# Fitting a nanobody to a bacterial DUF2513 protein

Acidic side chains, small polar groups and exposed hydrocarbon lie close together at this site on a bacterial DUF2513 domain-containing protein. A binder has to cover the greasy parts while offering partners to any polar groups it takes away from water. All structures and binding outcomes here were computed, with no affinity measurements behind them.

Target sequence: MDNLEHFDICVGRVFKILLENFPLKSDIVVSDLILEKNTTGLDKIYYHSILYLEELELIKIETKTISPSAFLGVRLSAKGLSVLRATPKSIQSKESLADRILNFSHKTNNEILKNTISYIFELIK

Starting nanobody: QVQLQESGGGLVQPGSSLRLSCAASGFNFHLHEMHWVRQAPGKGPEWVSIIYKDPNRKNYATSVKGRFSISRDNPSKTLYLQMNSLRPEDSAVYYCARGFLIYDSSGRPRLRIYYRGQGTQVTVSS

Predicted complex (target, then binder):
């Protein structure tokens, strides 16, 4: 898998956790997000993927830990929640992006996740 | 689903040695630094030792430095604490733990314990 595929998976896993707990805050431990058997370098990719979500103002983070890769007190921002509640017209259902993410499993078709993440980034341009 | 289970405690005489074990499951053990903390009756928790993802990187509280040795076996997901030259003041419940270093309000690094096991009792008395 390339870095963009890892990014999409990381973002999906993070958004799922935040949606399941919203409006409560979540603690995101990068080592707990990584489910792949080959973990070489993934902690850095995931850590920076989460920082990128904060840079885009899609999430808010209370505390970044000094050591290991973790983020405490994380929640979707108003912008992030609004984007995830959108219903794409091309799907012809009332299923939101949030609904698609909540149903995501790493054992299922990653094309659905990739397309969902792609659409999210189109909305925030 | 993070589980940590300590074992190996007991009642020993001063000067004795004990080896504590901690079986870990439910997380990527090799990707996370691990800690030992202890708590004596009526006292708050005391940090004892850290081992990093790189098993050669370790640190100890001054009260145990030179007597205790932390180690890990990543394939078996097991954390160890070798305790030598035990003293009565080492008597406590010992916990293995996952924690995070964060800055406190004074700007000093502080450990926040996030997960720990049920602990194993170590009693050092004559």

The starting model used all three binding loops. CDR1 made hydrogen bonds, CDR2 formed a salt bridge, and CDR3 added another salt bridge and most of the nonpolar contact. Each variant was compared with the baseline, the best design up to that point. Residues belong to the nanobody unless marked as the target's.

1. E33L and R98N removed two charges. E33 had hydrogen-bonded to target S67 and rested against target P68, while R98 paired with target D32. Predicted binding was far worse than the baseline's. No reliable pose emerged, but losing either polar interaction could have been costly.

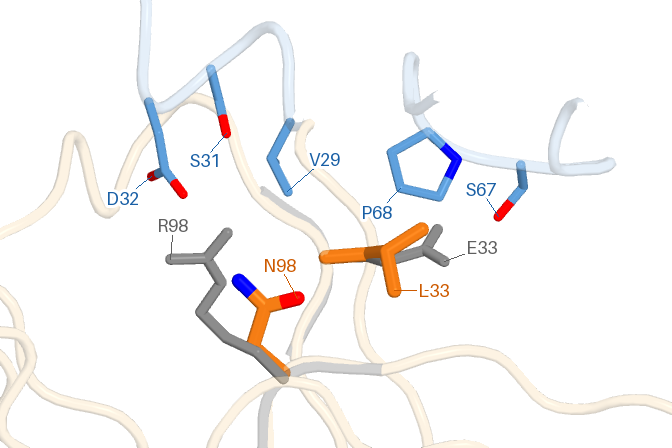
E33L and R98N overlaid on the earlier pose, with old side chains gray, new ones orange, and target residues including D32, S67 and P68 blue. The close-ups each come from a single predicted structure, whose polar contacts are dashed; some don't hold up in repeat predictions, and the text doesn't count them.

2. H30R replaced a hydrogen-bond partner of target T39, and I102N changed a side chain lying against target T65. The model said the pair greatly weakened the interface. Placement was uncertain; asparagine may have been too polar for isoleucine's spot.

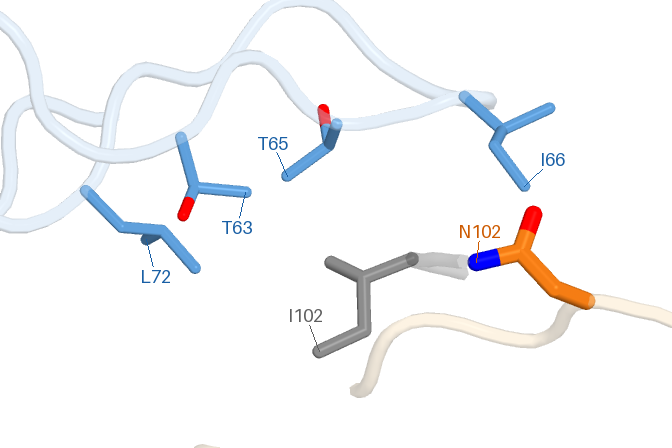
I102N overlaid on the earlier pose near target T63, T65, I66 and L72.

3. L101T and Y103W altered two residues touching target I66, to which L101 also made a backbone hydrogen bond. Predicted binding was lower. The new contacts were unresolved, though a smaller threonine and a bulkier tryptophan may have fitted less well around that isoleucine.

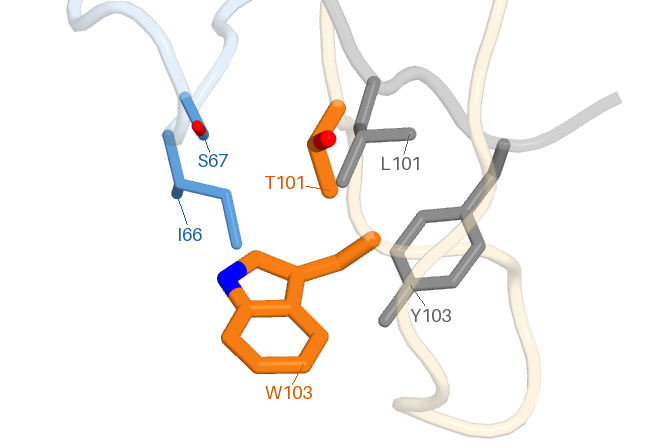
L101T and Y103W beside target I66 and S67.

4. K53R changed the salt-bridge partner of target D43, while F100L removed a ring nestled among target V29, T65, P68, A70 and L72. Relative to the baseline, this variant was expected to bind far worse. It lacked a dependable pose. Since charge was preserved, altered shape was the likelier cause.

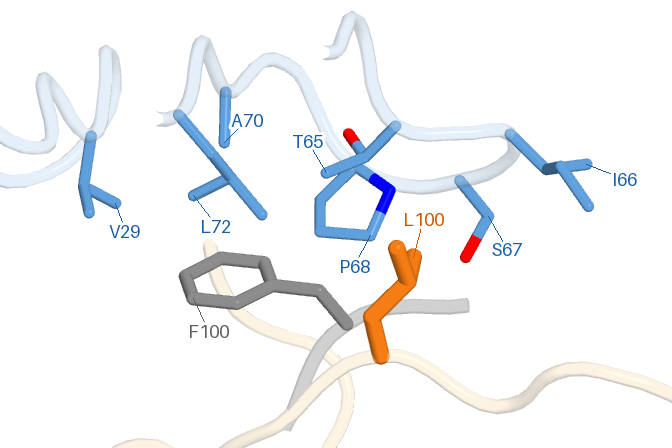
F100L overlaid on the earlier pose among target V29, T65, P68, A70 and L72.

5. F100L and L101F moved the ring one position along, from the patch around target V29 to the residue beside target I66 and S67. Computed binding fell far below the baseline's. The geometry remained unclear, but the two hydrophobic residues were apparently not interchangeable.

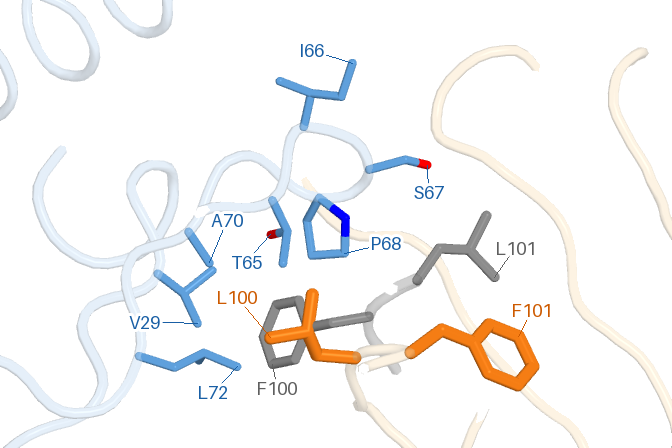
F100L and L101F with target V29, T65, I66, S67 and P68.

6. F100N put a small amide in place of that same ring, and P109T replaced a proline that grazed target I66. The model indicated a much weaker interface. It could not settle the nanobody's position, plausibly because asparagine could not replace the ring's broad nonpolar contact.

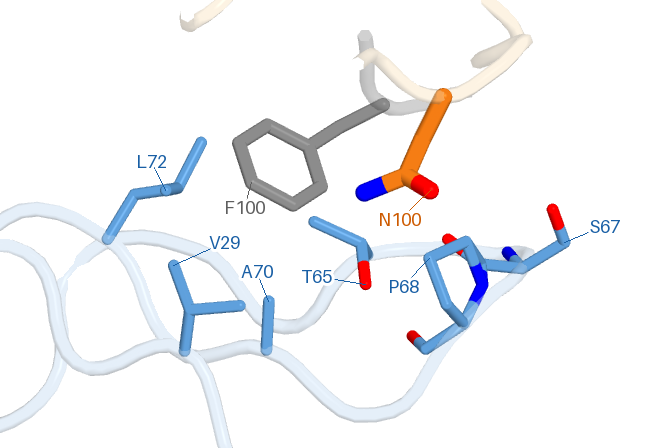
F100N overlaid on the earlier pose near target V29, P68, A70 and L72.

7. R98K kept a positive charge at the position facing target D32, while L101V shortened the side chain against target I66 and S67. Predicted binding was much lower. No trustworthy pose showed why; arginine's forked tip, leucine's reach or both may have mattered.

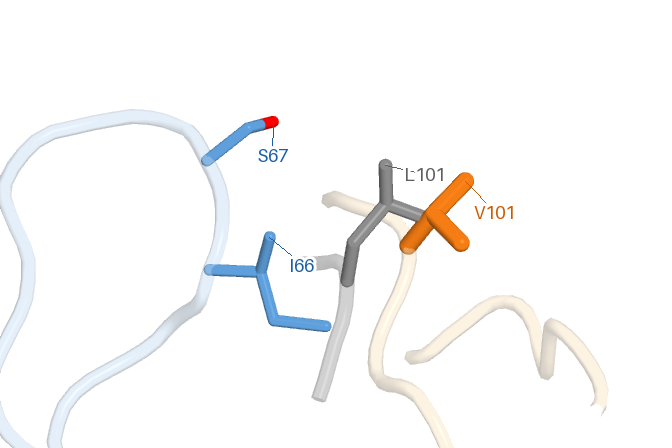
L101V overlaid on the earlier pose beside target I66 and S67.

8. H30K and H32S replaced two histidines, the first hydrogen-bonded to target T39 and the second brushing target V29 and S31. The variant was predicted to bind better than the baseline, and both substitutions were carried forward. K30 only skimmed target K37 and T39, and S32 only skimmed target S31, so the contacts did not explain the gain.

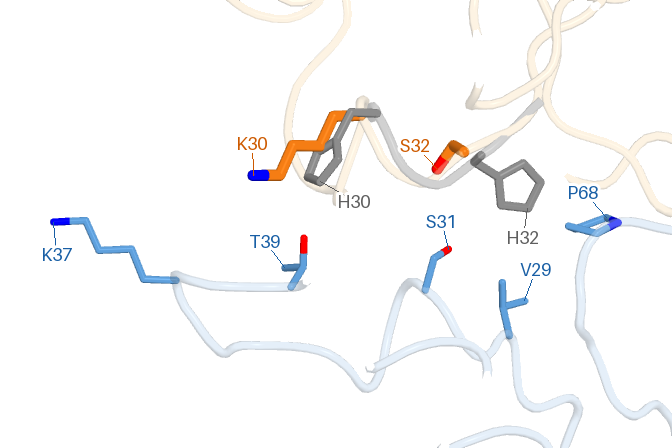
H30K and H32S with target V29, S31, K37 and T39.

9. G99Q added a side chain where glycine lightly met target S67 and P68, and Y114R replaced a tyrosine at the edge of target D32. Modelled binding was far worse than that of the new baseline. The arrangement was uncertain. Glutamine may have crowded the loop, or position 114 may have needed a ring.

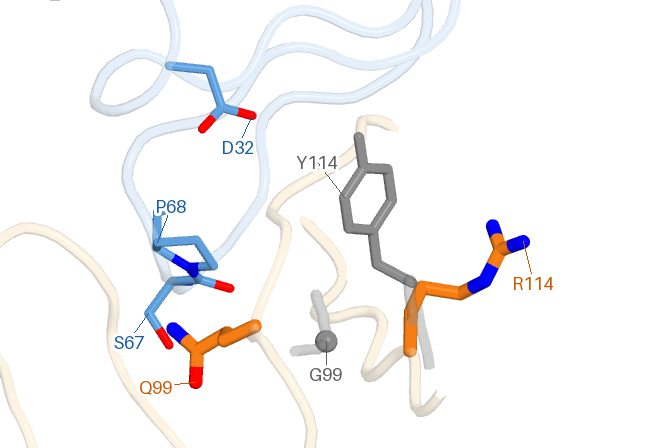
G99Q and Y114R overlaid on the earlier pose near target D32, S67 and P68.

10. F27T and N28L changed CDR1 residues with only glancing contacts in the baseline, F27 with target D32 and N28 with target S31, I34 and T39. According to the model, the interface weakened sharply. No clear pose resulted, and such faint original contacts suggested a role in shaping the loop instead.

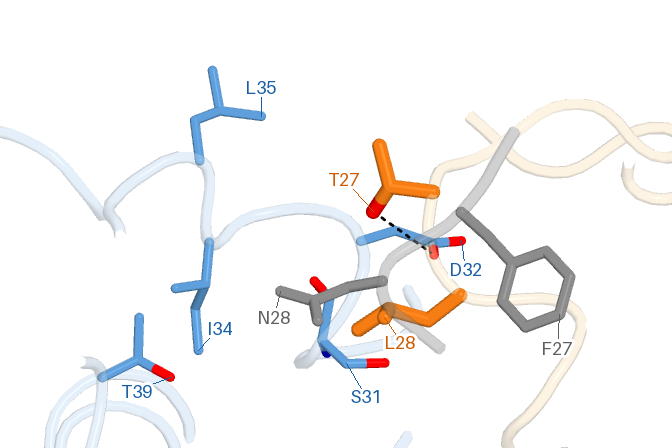
F27T and N28L near target S31, D32, I34 and T39.

11. L31F enlarged a residue seated against target S31, I34 and T39, while P109G replaced the proline near target I66. Computed binding was much lower. The complex could not be placed reliably; excess bulk at 31 and a floppier CDR3 were both possible causes.

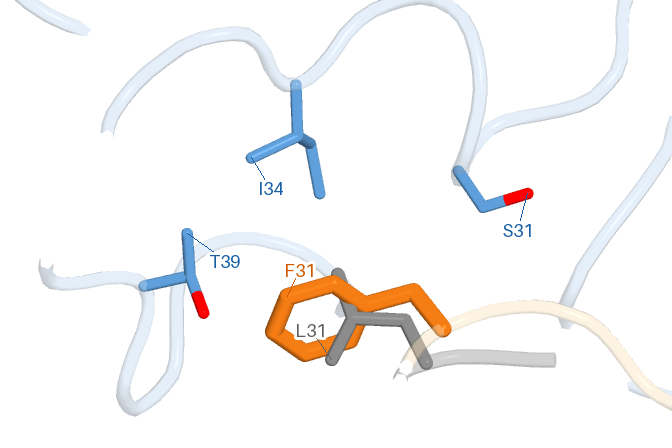
L31F beside target S31, I34 and T39.

12. N28Q lengthened the amide near target S31, I34 and T39. L101H replaced the leucine that lay against target I66 and by now made backbone hydrogen bonds to target I66 and S67. The variant was expected to bind far worse than the baseline. Its contacts were undetermined, though histidine may have covered the target's isoleucine poorly.

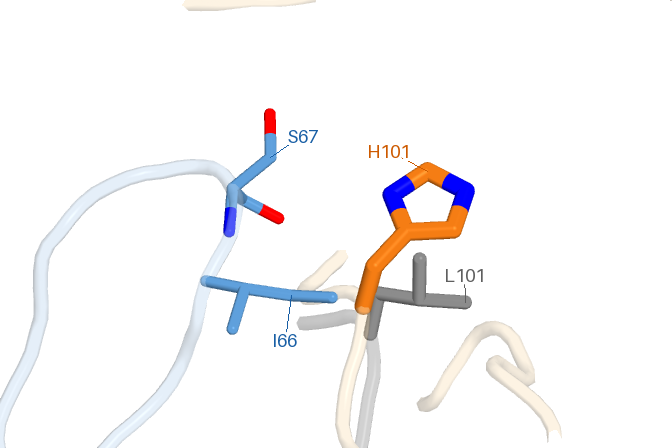
L101H beside target I66 and S67.

13. E33L removed the carboxylate bonded to target S67, and I102V trimmed the side chain against target T65. Predicted binding was far poorer than the baseline's. There was no convincing pose, but a second loss involving E33L suggested that its hydrogen bond mattered.

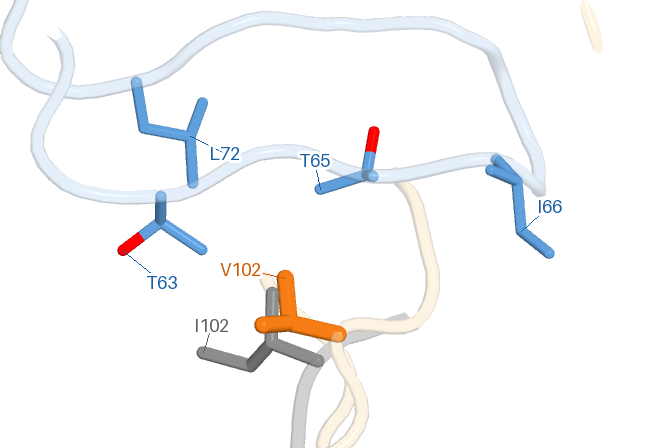
I102V with target T63, T65, I66 and L72.

14. P109I replaced the proline grazing target I66, and Y114F removed the hydroxyl from the tyrosine grazing target D32. The model said the interface became much stronger, and both substitutions joined the baseline. I109 sat against target I66, while F114 lay across target D27, V29 and L72. E33 gained a hydrogen bond to target S69, and R98 gained one to target S31. F100 shifted from target P68 and L72 toward target S69, and E33 also left target P68. Better nonpolar coverage probably helped, though neither substitution could be credited alone.

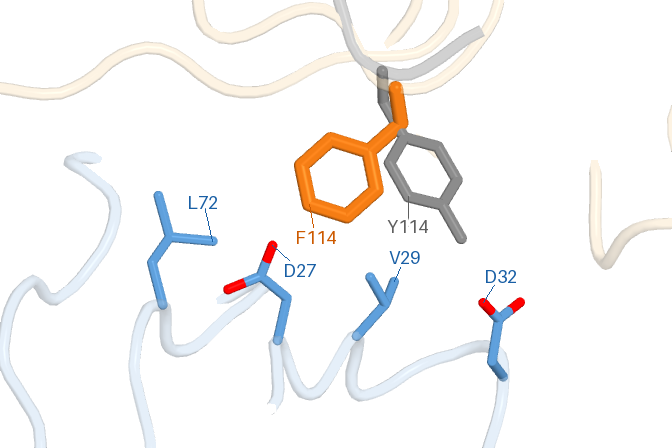
Y114F among target D27, V29, D32 and L72.

15. K30Y put a ring where lysine brushed target T39, and L101I moved the branch point of the side chain against target I66. Predicted binding was much lower. Without a credible pose the cause stayed open, though branching next to the backbone might have disturbed the hydrogen bond at 101.

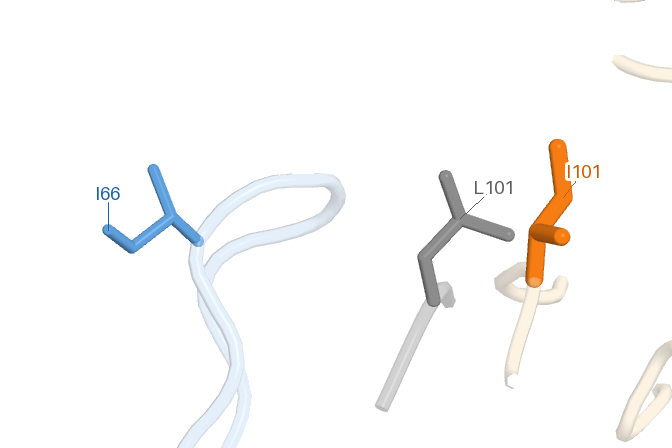
L101I beside target I66.

16. S32A removed a hydroxyl near target S31, and E33D shortened the acid bonded to target S67 and S69. Relative to the baseline, the variant was predicted to bind far worse. A32 made no consistent contact, and D33 bonded only to target S67 while touching target P68. F100 returned to target P68 and L72, and F114 lost target D27 and L72. Aspartate was perhaps too short to sustain the baseline's arrangement.

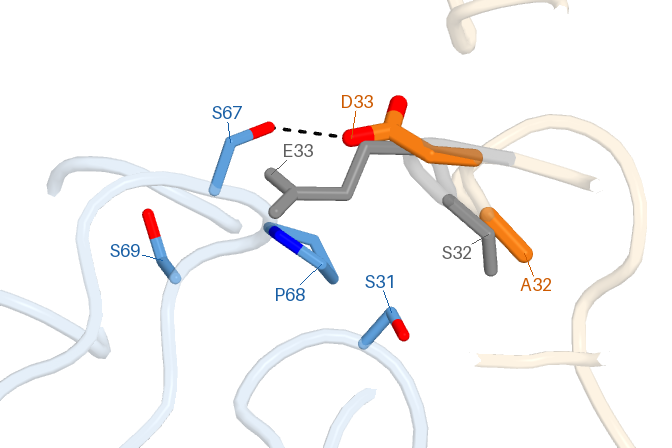
S32A and E33D with target S31, S67, P68 and S69.

17. L101M changed the leucine against target I66, and R112Y replaced an arginine that formed a salt bridge with target D27 and leaned on target L72. Computed binding was far worse than the baseline's. M101 made backbone hydrogen bonds to target I66 and S67 but lost leucine's packing, and Y112 found no lasting partner. The bonds from E33 to target S69 and from R98 to target S31 also disappeared. The missing salt bridge and looser packing may both have contributed.

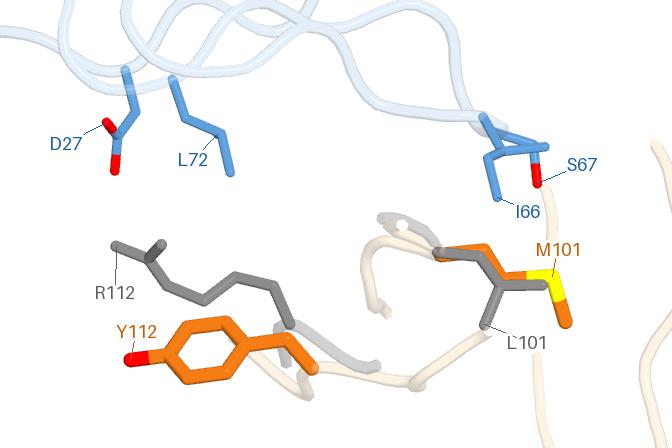
L101M and R112Y with target D27, I66, S67 and L72.

The best design was variant 14, which carried H30K, H32S, P109I and Y114F. It had a confidently modelled interface and was predicted to bind far better than the starting nanobody.

Final sequence: QVQLQESGGGLVQPGSSLRLSCAASGFNFKLSEMHWVRQAPGKGPEWVSIIYKDPNRKNYATSVKGRFSISRDNPSKTLYLQMNSLRPEDSAVYYCARGFLIYDSSGRIRLRIFYRGQGTQVTVSS

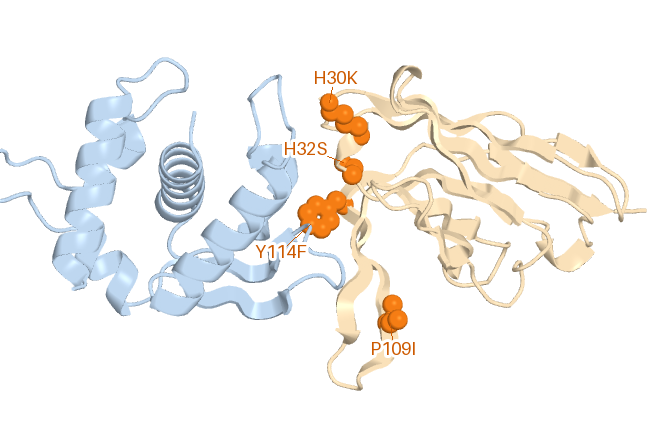
The whole final complex, with the target pale blue, the nanobody pale orange and the side chains that differ from the start as orange spheres.

For this target, the predictions favored a hydrophobic CDR3 supported by well-placed charges. Aromatic F100 and F114 covered the patch around target V29. L101, Y103 and I109 gathered around target I66, with L101 also supplying a backbone hydrogen bond, and I102 met target T63 and T65. Positive K53, R98 and R112 paired with target D43, D32 and D27, respectively. In CDR1, N28 and L31 rested against target S31, glutamate at 33 reached both target S67 and S69, and lysine at 30 with serine at 32 was preferred to two histidines.

Because substitutions always came in pairs, the cautions about single positions are inferences. The predictions argued against removing the ring at 100, shortening or neutralizing E33, and disturbing the salt bridges. Every variant that replaced L101 also fared worse in the models, even when the replacement was as similar as isoleucine or methionine. The largest predicted gain came from keeping these residues and placing nonpolar side chains at two CDR3 positions that had made little contact.